Student: One tyrosine, on a helix of the target, has several binder side chains gathered around it. The target is acetolactate synthase from Pontibaca methylaminivorans, possibly just one domain: MASGPYAVPSGQPVELHEVLTDDAPGELWLRFRFIAPEMGAADAEDSAADTAFLCKEVALPYMAAYGLDPARIVISFSEIETPFGEPASGIAQLFESFLPQSSDCIWEGL

The starting nanobody, numbered sequentially along its chain, is: QVQLVESGGGLVQPGRSLRLSCAASGYISSNDLMAWYRQAPGKQRELVASILSGGLTNYADSVKGRFTISRDNGKNTVYLQMNSLKPEDTAVYYCNVPPPDYWGQGTQVTVSS

Folding the sequences together gives this model.
Amino acid sequence: MASGPYAVPSGQPVELHEVLTDDAPGELWLRFRFIAPEMGAADAEDSAADTAFLCKEVALPYMAAYGLDPARIVISFSEIETPFGEPASGIAQLFESFLPQSSDCIWEGL
Amino acid sequence: QVQLVESGGGLVQPGRSLRLSCAASGYISSNDLMAWYRQAPGKQRELVASILSGGLTNYADSVKGRFTISRDNGKNTVYLQMNSLKPEDTAVYYCNVPPPDYWGQGTQVTVSS
């Protein structure tokens, strides 16, 4: 699994920093954490569309490769690297949650 | 940087067992997936088994029931117990931590009478 860069619809640079598995809620969640240094200048709707693209093009293949059946996929962008679970005051971030279904990612819109 | 070091390979007769170990040094997340791959001469590298930090495992069909993957999160170490070895299990076995993909140098397993 390459870290990037990935060609997303907006054309902004994104790089996969880490994938976390999280079963603390009693079901499996996969968290794909990307660094998107130009997201502060990007349109938020374009960044959201980029996350949907990455769910389909990165997260679904990852699930298939490792036989994972997560209940949720979370795609996140952060302007700079931040530790998971810590406040990121003043740093641009985006979190999008998806339901994986067959060959698609269903956006959960929050 | 993460460094992965495999050990435990060798030459064994069919039907015997081996236990592979892979020690990770440097930073890895406790949530990272750890995996074993293998590559036989003239073949593509293939997934053998994978394990999540919480213990969920996945196996290639060719090794189910014979191989067991396990991990010790406190030691950042993953193991592959290989029972009932067959000549077709002959390969270089690689430890892997994705993503980003970190690979060990591999350990040779040869099953021959």

What surrounds that tyrosine?

Tutor: The target's Y66 meets binder L33, L47 and P98, and hydrogen-bonds with Y37 and N58. Binder N31 and P99 lie along a target strand running from L16 to D22. All structures and outcomes here come from computer prediction, not measurement.

Student: What does L to S at position 56, in CDR2, do?

Tutor: It is predicted to be harmless, with no gain. The leucine has no steady contact and serine only grazes target D23. The parent sequence stays.

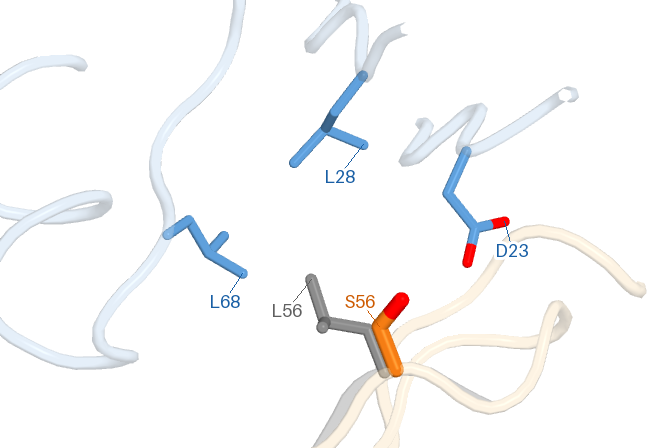
L to S at position 56 near target D23, with the old side chain gray, the new orange and the target blue. Here and below, any dashes link polar atoms that lie close in one sampled model; the text goes by what most predictions agree on, which may be fewer bonds.

Student: And L to F at position 52?

Tutor: This is predicted to destabilize the complex severely. Leucine nestles against target T21, L28 and L68. Phenylalanine gives no reliable pose, perhaps because its ring is too bulky.

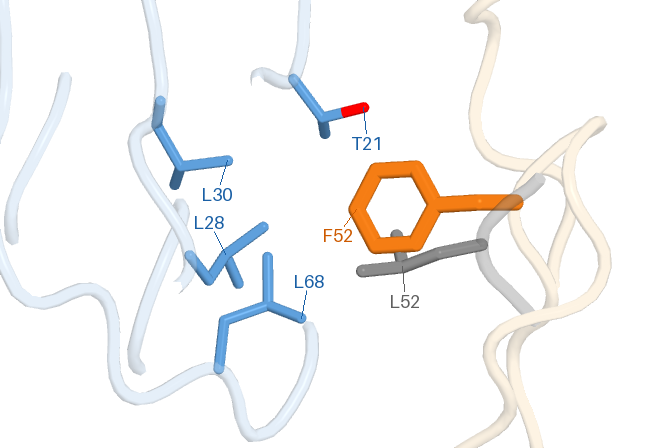
L to F at position 52, with target T21, L28 and L68.

Student: L to I at position 33, in CDR1?

Tutor: The mutation is predicted to diminish binding. Leucine rests on target Y66, while isoleucine leaves the pose uncertain. They are the same size, so shape may matter.

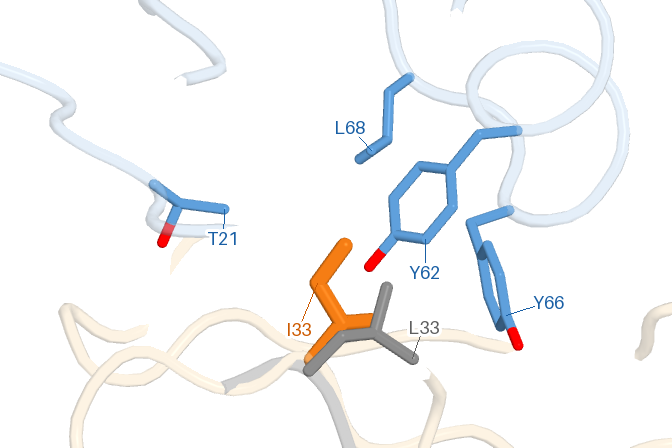
L to I at position 33, with target Y66 and L68.

Student: N to Y at position 58?

Tutor: It is predicted to be harmful. Asparagine touches target Y66 and hydrogen-bonds to its backbone. No dependable pose emerges with tyrosine, which may be too large here.

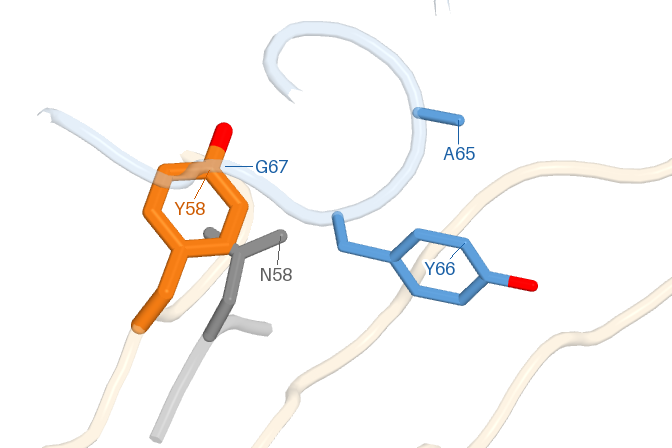
N to Y at position 58, with target A65, Y66 and G67.

Student: P to V at position 99, in CDR3?

Tutor: That is predicted to boost binding, and it enters the parent sequence. Valine keeps proline's contacts with target L16 and V19 and adds M1 and E18, plausibly fitting the strand better. Binder N31 gains a backbone-to-backbone hydrogen bond with target T21, although binder D32 now sits near the like-charged target E18.

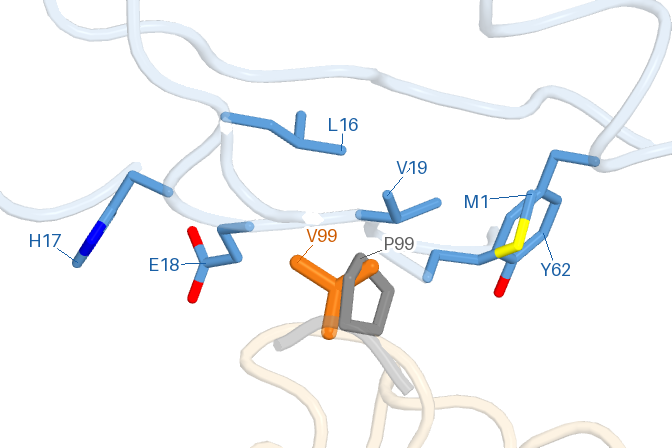
P to V at position 99, with target M1, L16, E18 and V19.

Student: What about L to S at position 56 on this new parent?

Tutor: Here it is predicted to be harmful. Either residue merely brushes target D23, but binder G54 loses its backbone hydrogen bond to D23, while binder N96 gains a bond to target Y66. The cost may be indirect, through a shift of CDR2.

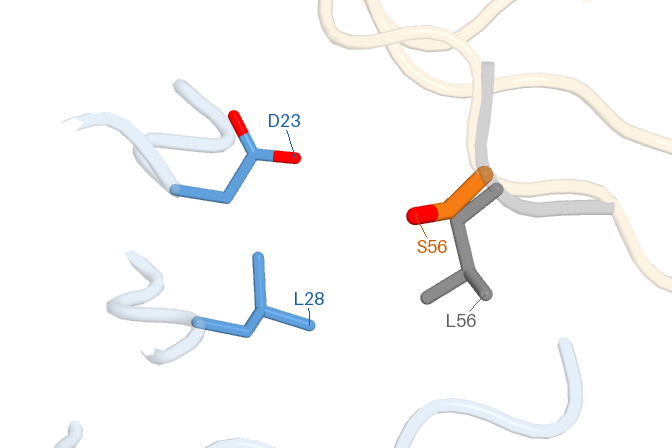
L to S at position 56, with target D23 and L28.

Student: Next come L to I at position 33, S to D at 53 and G to N at 54.

Tutor: Together they are predicted to destabilize the complex. I33 still touches target Y66 and L68, and N54 bonds to target D23, but D53 loses serine's bond to D23, possibly through charge repulsion. Binder D32 also replaces N31 against target L20 and T21. No single mutation can be blamed.

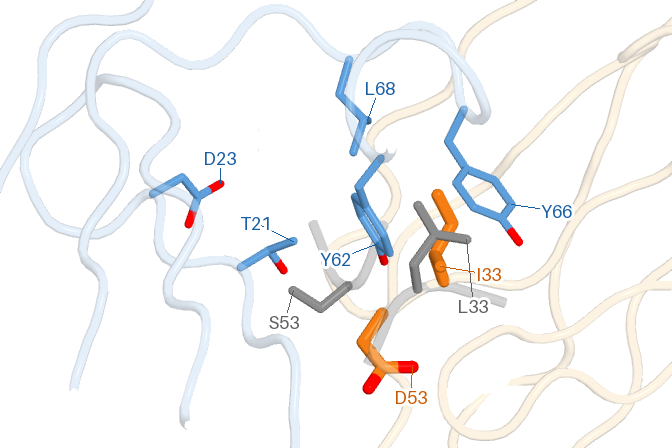
L to I at position 33 and S to D at 53, with target D23, Y66 and L68.

Student: N to D at position 31 alone?

Tutor: Binding is predicted to diminish. Aspartate keeps target L20 and a hydrogen bond to T21, but loses the packing and backbone pairing with T21. Binder G54 also lets go of target D23. A negative charge probably suits this acidic strand poorly.

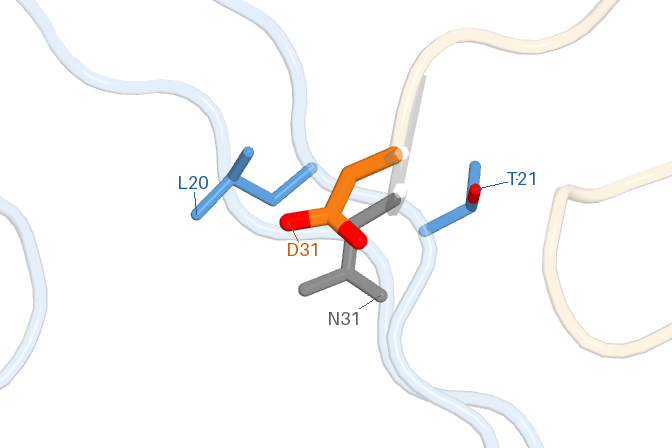
N to D at position 31, with target L20 and T21.

Student: L to F at position 33?

Tutor: It is predicted to be very harmful. Leucine's packing against target Y66 and L68 gives way to an uncertain pose, again suggesting a space particular about shape.

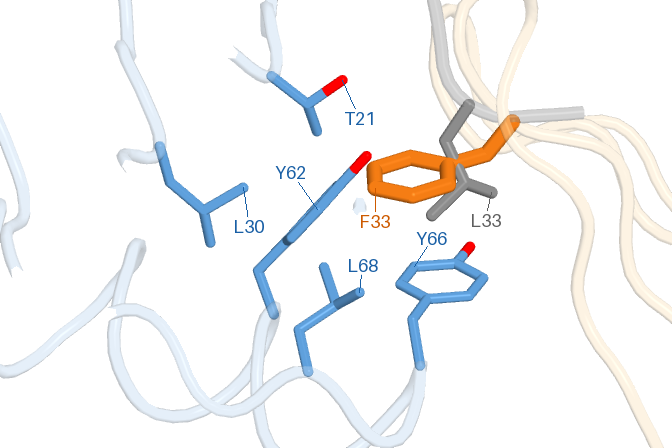
L to F at position 33, with target Y62, Y66 and L68.

Student: How about G to R at position 55, V to S at 99 and P to G at 100?

Tutor: This round is predicted to diminish binding. R55 finds no steady partner, S99 loses target M1, and G100 only skims target S3. Binder N31 also loses its bonds to target T21. Serine and glycine may loosen CDR3, though the effects cannot be separated.

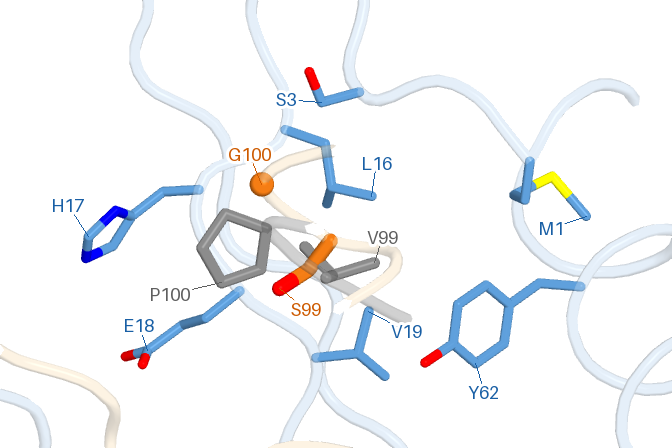
V to S at position 99 and P to G at 100, with target M1, S3, L16 and V19.

Student: N to Q at position 31, L to Y at 33 and G to H at 55?

Tutor: These are predicted to destabilize the complex greatly. No credible pose remains to show the parent's contacts with target T21 and Y66. A ring at 33 is a suspect, given the phenylalanine result.

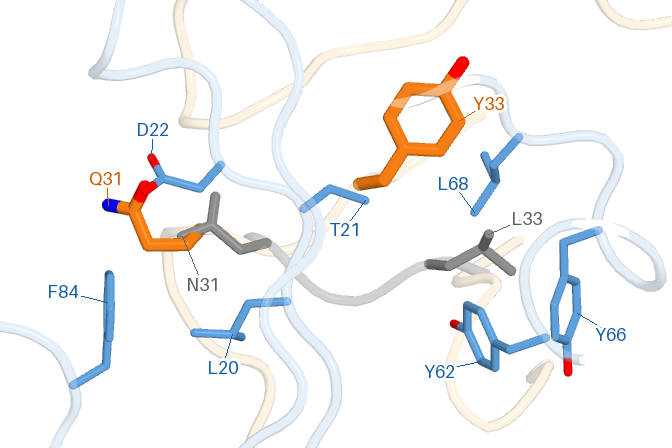
N to Q at position 31 and L to Y at 33, with target T21, Y66 and L68.

Student: N to V at position 58?

Tutor: It is predicted to be harmless, and the parent is kept. Valine gives up the bond to target Y66 and rests on G67. Binder Y37 switches its hydrogen bond from Y66 to the target's A65 backbone, while binder S50 bonds to the Y66 backbone, perhaps compensating.

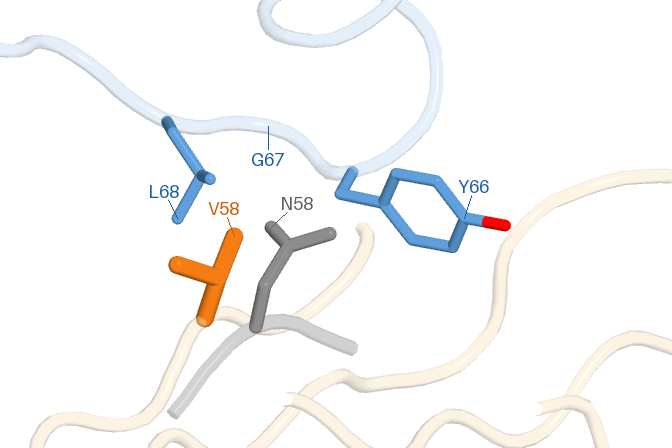
N to V at position 58, with target Y66 and G67.

Student: L to P at position 33, G to D at 54 and G to N at 55?

Tutor: The set is predicted to diminish binding sharply, and the pose is unreliable. Proline removes the leucine that meets target Y66 and L68, and aspartate puts an acid where G54 bonded to target D23. Either might contribute.

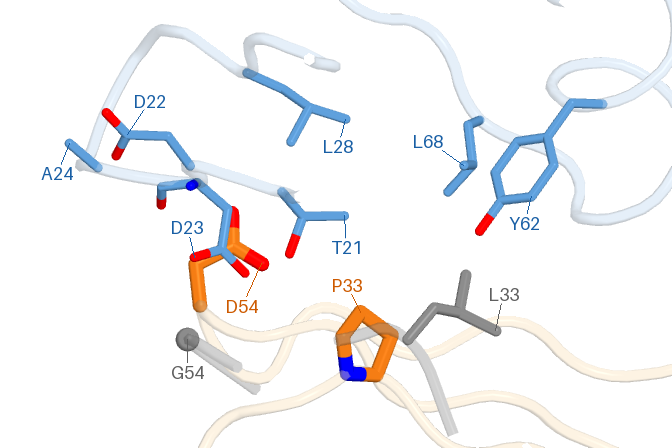
L to P at position 33 and G to D at 54, laid onto the parent's pose, with target D23 and L68.

Student: S to D at position 50, L to M at 52 and G to E at 54?

Tutor: They are predicted to be very harmful, with no trustworthy pose. In the parent, S50 grazes target Y66, L52 sits against target L28 and L68, and G54 bonds to target D23. Added acids near an acidic surface are one possible cause.

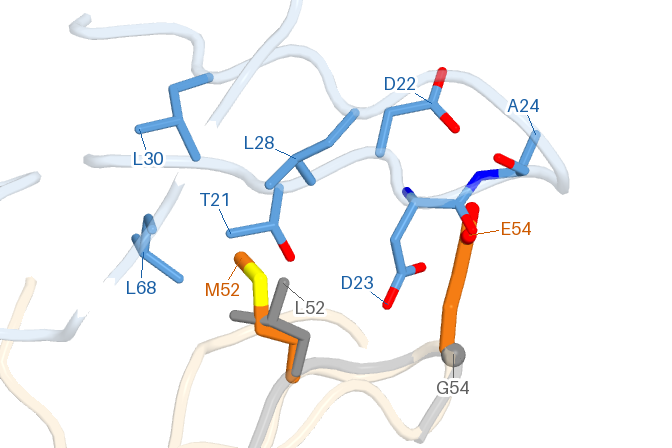
L to M at position 52 and G to E at 54, laid onto the parent's pose, with target D23, L28 and L68.

Student: N to R at position 31, D to N at 32 and D to E at 101?

Tutor: This combination is predicted to stabilize the complex and becomes the parent sequence. R31 keeps target L20 and the backbone bonds to T21, adding contact with F84 and a salt bridge to D22. N32 removes the like charge beside target E18, and E101 retains the bond to the target's M1 backbone. Better charge matching is a likely reason, but no mutation is isolated.

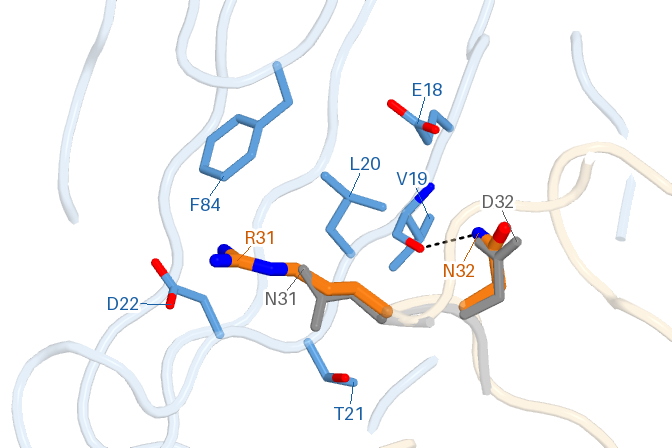
N to R at position 31 and D to N at 32, with target E18, T21, D22 and F84.

Student: S to A at position 29, N to M at 58 and P to L at 98?

Tutor: Binding is predicted to diminish greatly, and the pose becomes uncertain. S29 hardly touches the target, whereas N58 and P98 both meet target Y66, so disturbing that pair is the likelier explanation.

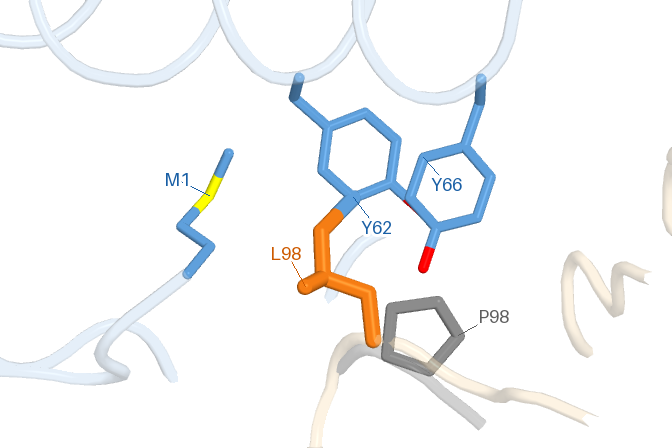
P to L at position 98, with target M1, Y62 and Y66.

Student: T to A at position 57?

Tutor: It is predicted to be harmless, and is not carried forward. Neither residue makes steady contact with the target.

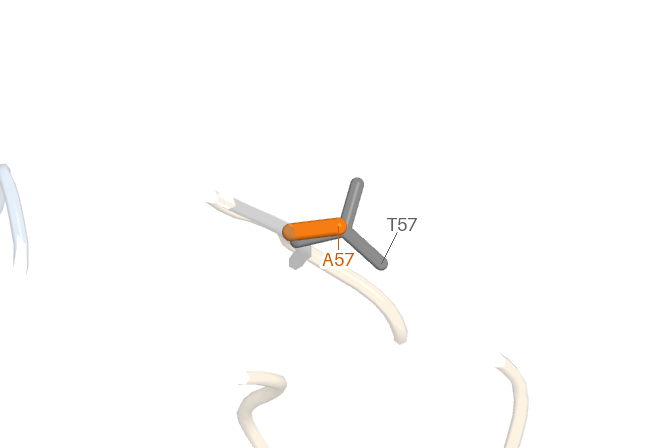
T to A at position 57, with no target residue close enough to draw.

Student: N to I at position 58, P to F at 98 and P to F at 100?

Tutor: These are predicted to destabilize the complex severely. The binder adopts a different pose: positions 58 and 98 leave target Y66, and F100 trades target E18 for target F95 and R31. The rings may not fit the original site.

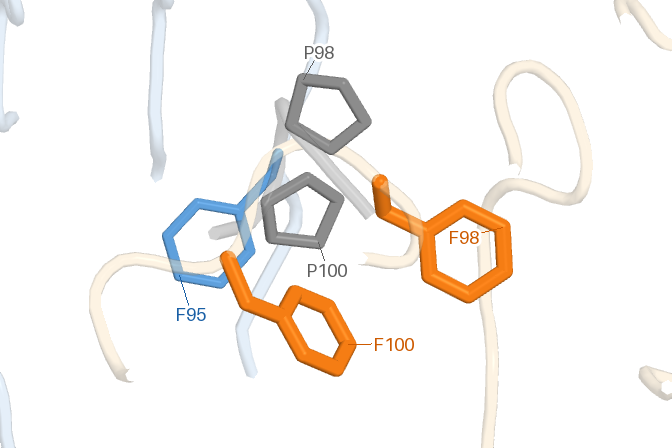
P to F at positions 98 and 100 near target F95, with the old binder laid onto the new pose.

Student: Which design comes out best?

Tutor: The one carrying R31, N32, V99 and E101. It is predicted to bind far better than the start, with moderate confidence in its interface: QVQLVESGGGLVQPGRSLRLSCAASGYISSRNLMAWYRQAPGKQRELVASILSGGLTNYADSVKGRFTISRDNGKNTVYLQMNSLKPEDTAVYYCNVPVPEYWGQGTQVTVSS

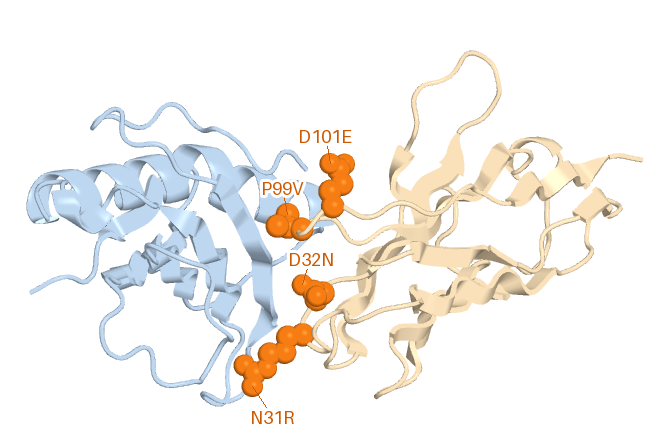
The final complex, target pale blue and binder pale orange, with side chains that differ from the start as orange spheres.

Student: So what does this target want?

Tutor: The predictions favor keeping binder L33, Y37, L47 and P98 around target Y66, a compact residue such as asparagine or valine at 58, and leucine at 52 against target L28 and L68. Along the strand, they favor valine at 99 and backbone pairing at 31, best with arginine reaching target D22 alongside a neutral residue at 32. Position 101 holds the target's M1 backbone with an acidic side chain. They disfavor aromatic rings at 33, 52 and 58, isoleucine at 33, aspartate at 31 and, less certainly, new acids in CDR2 near target D23.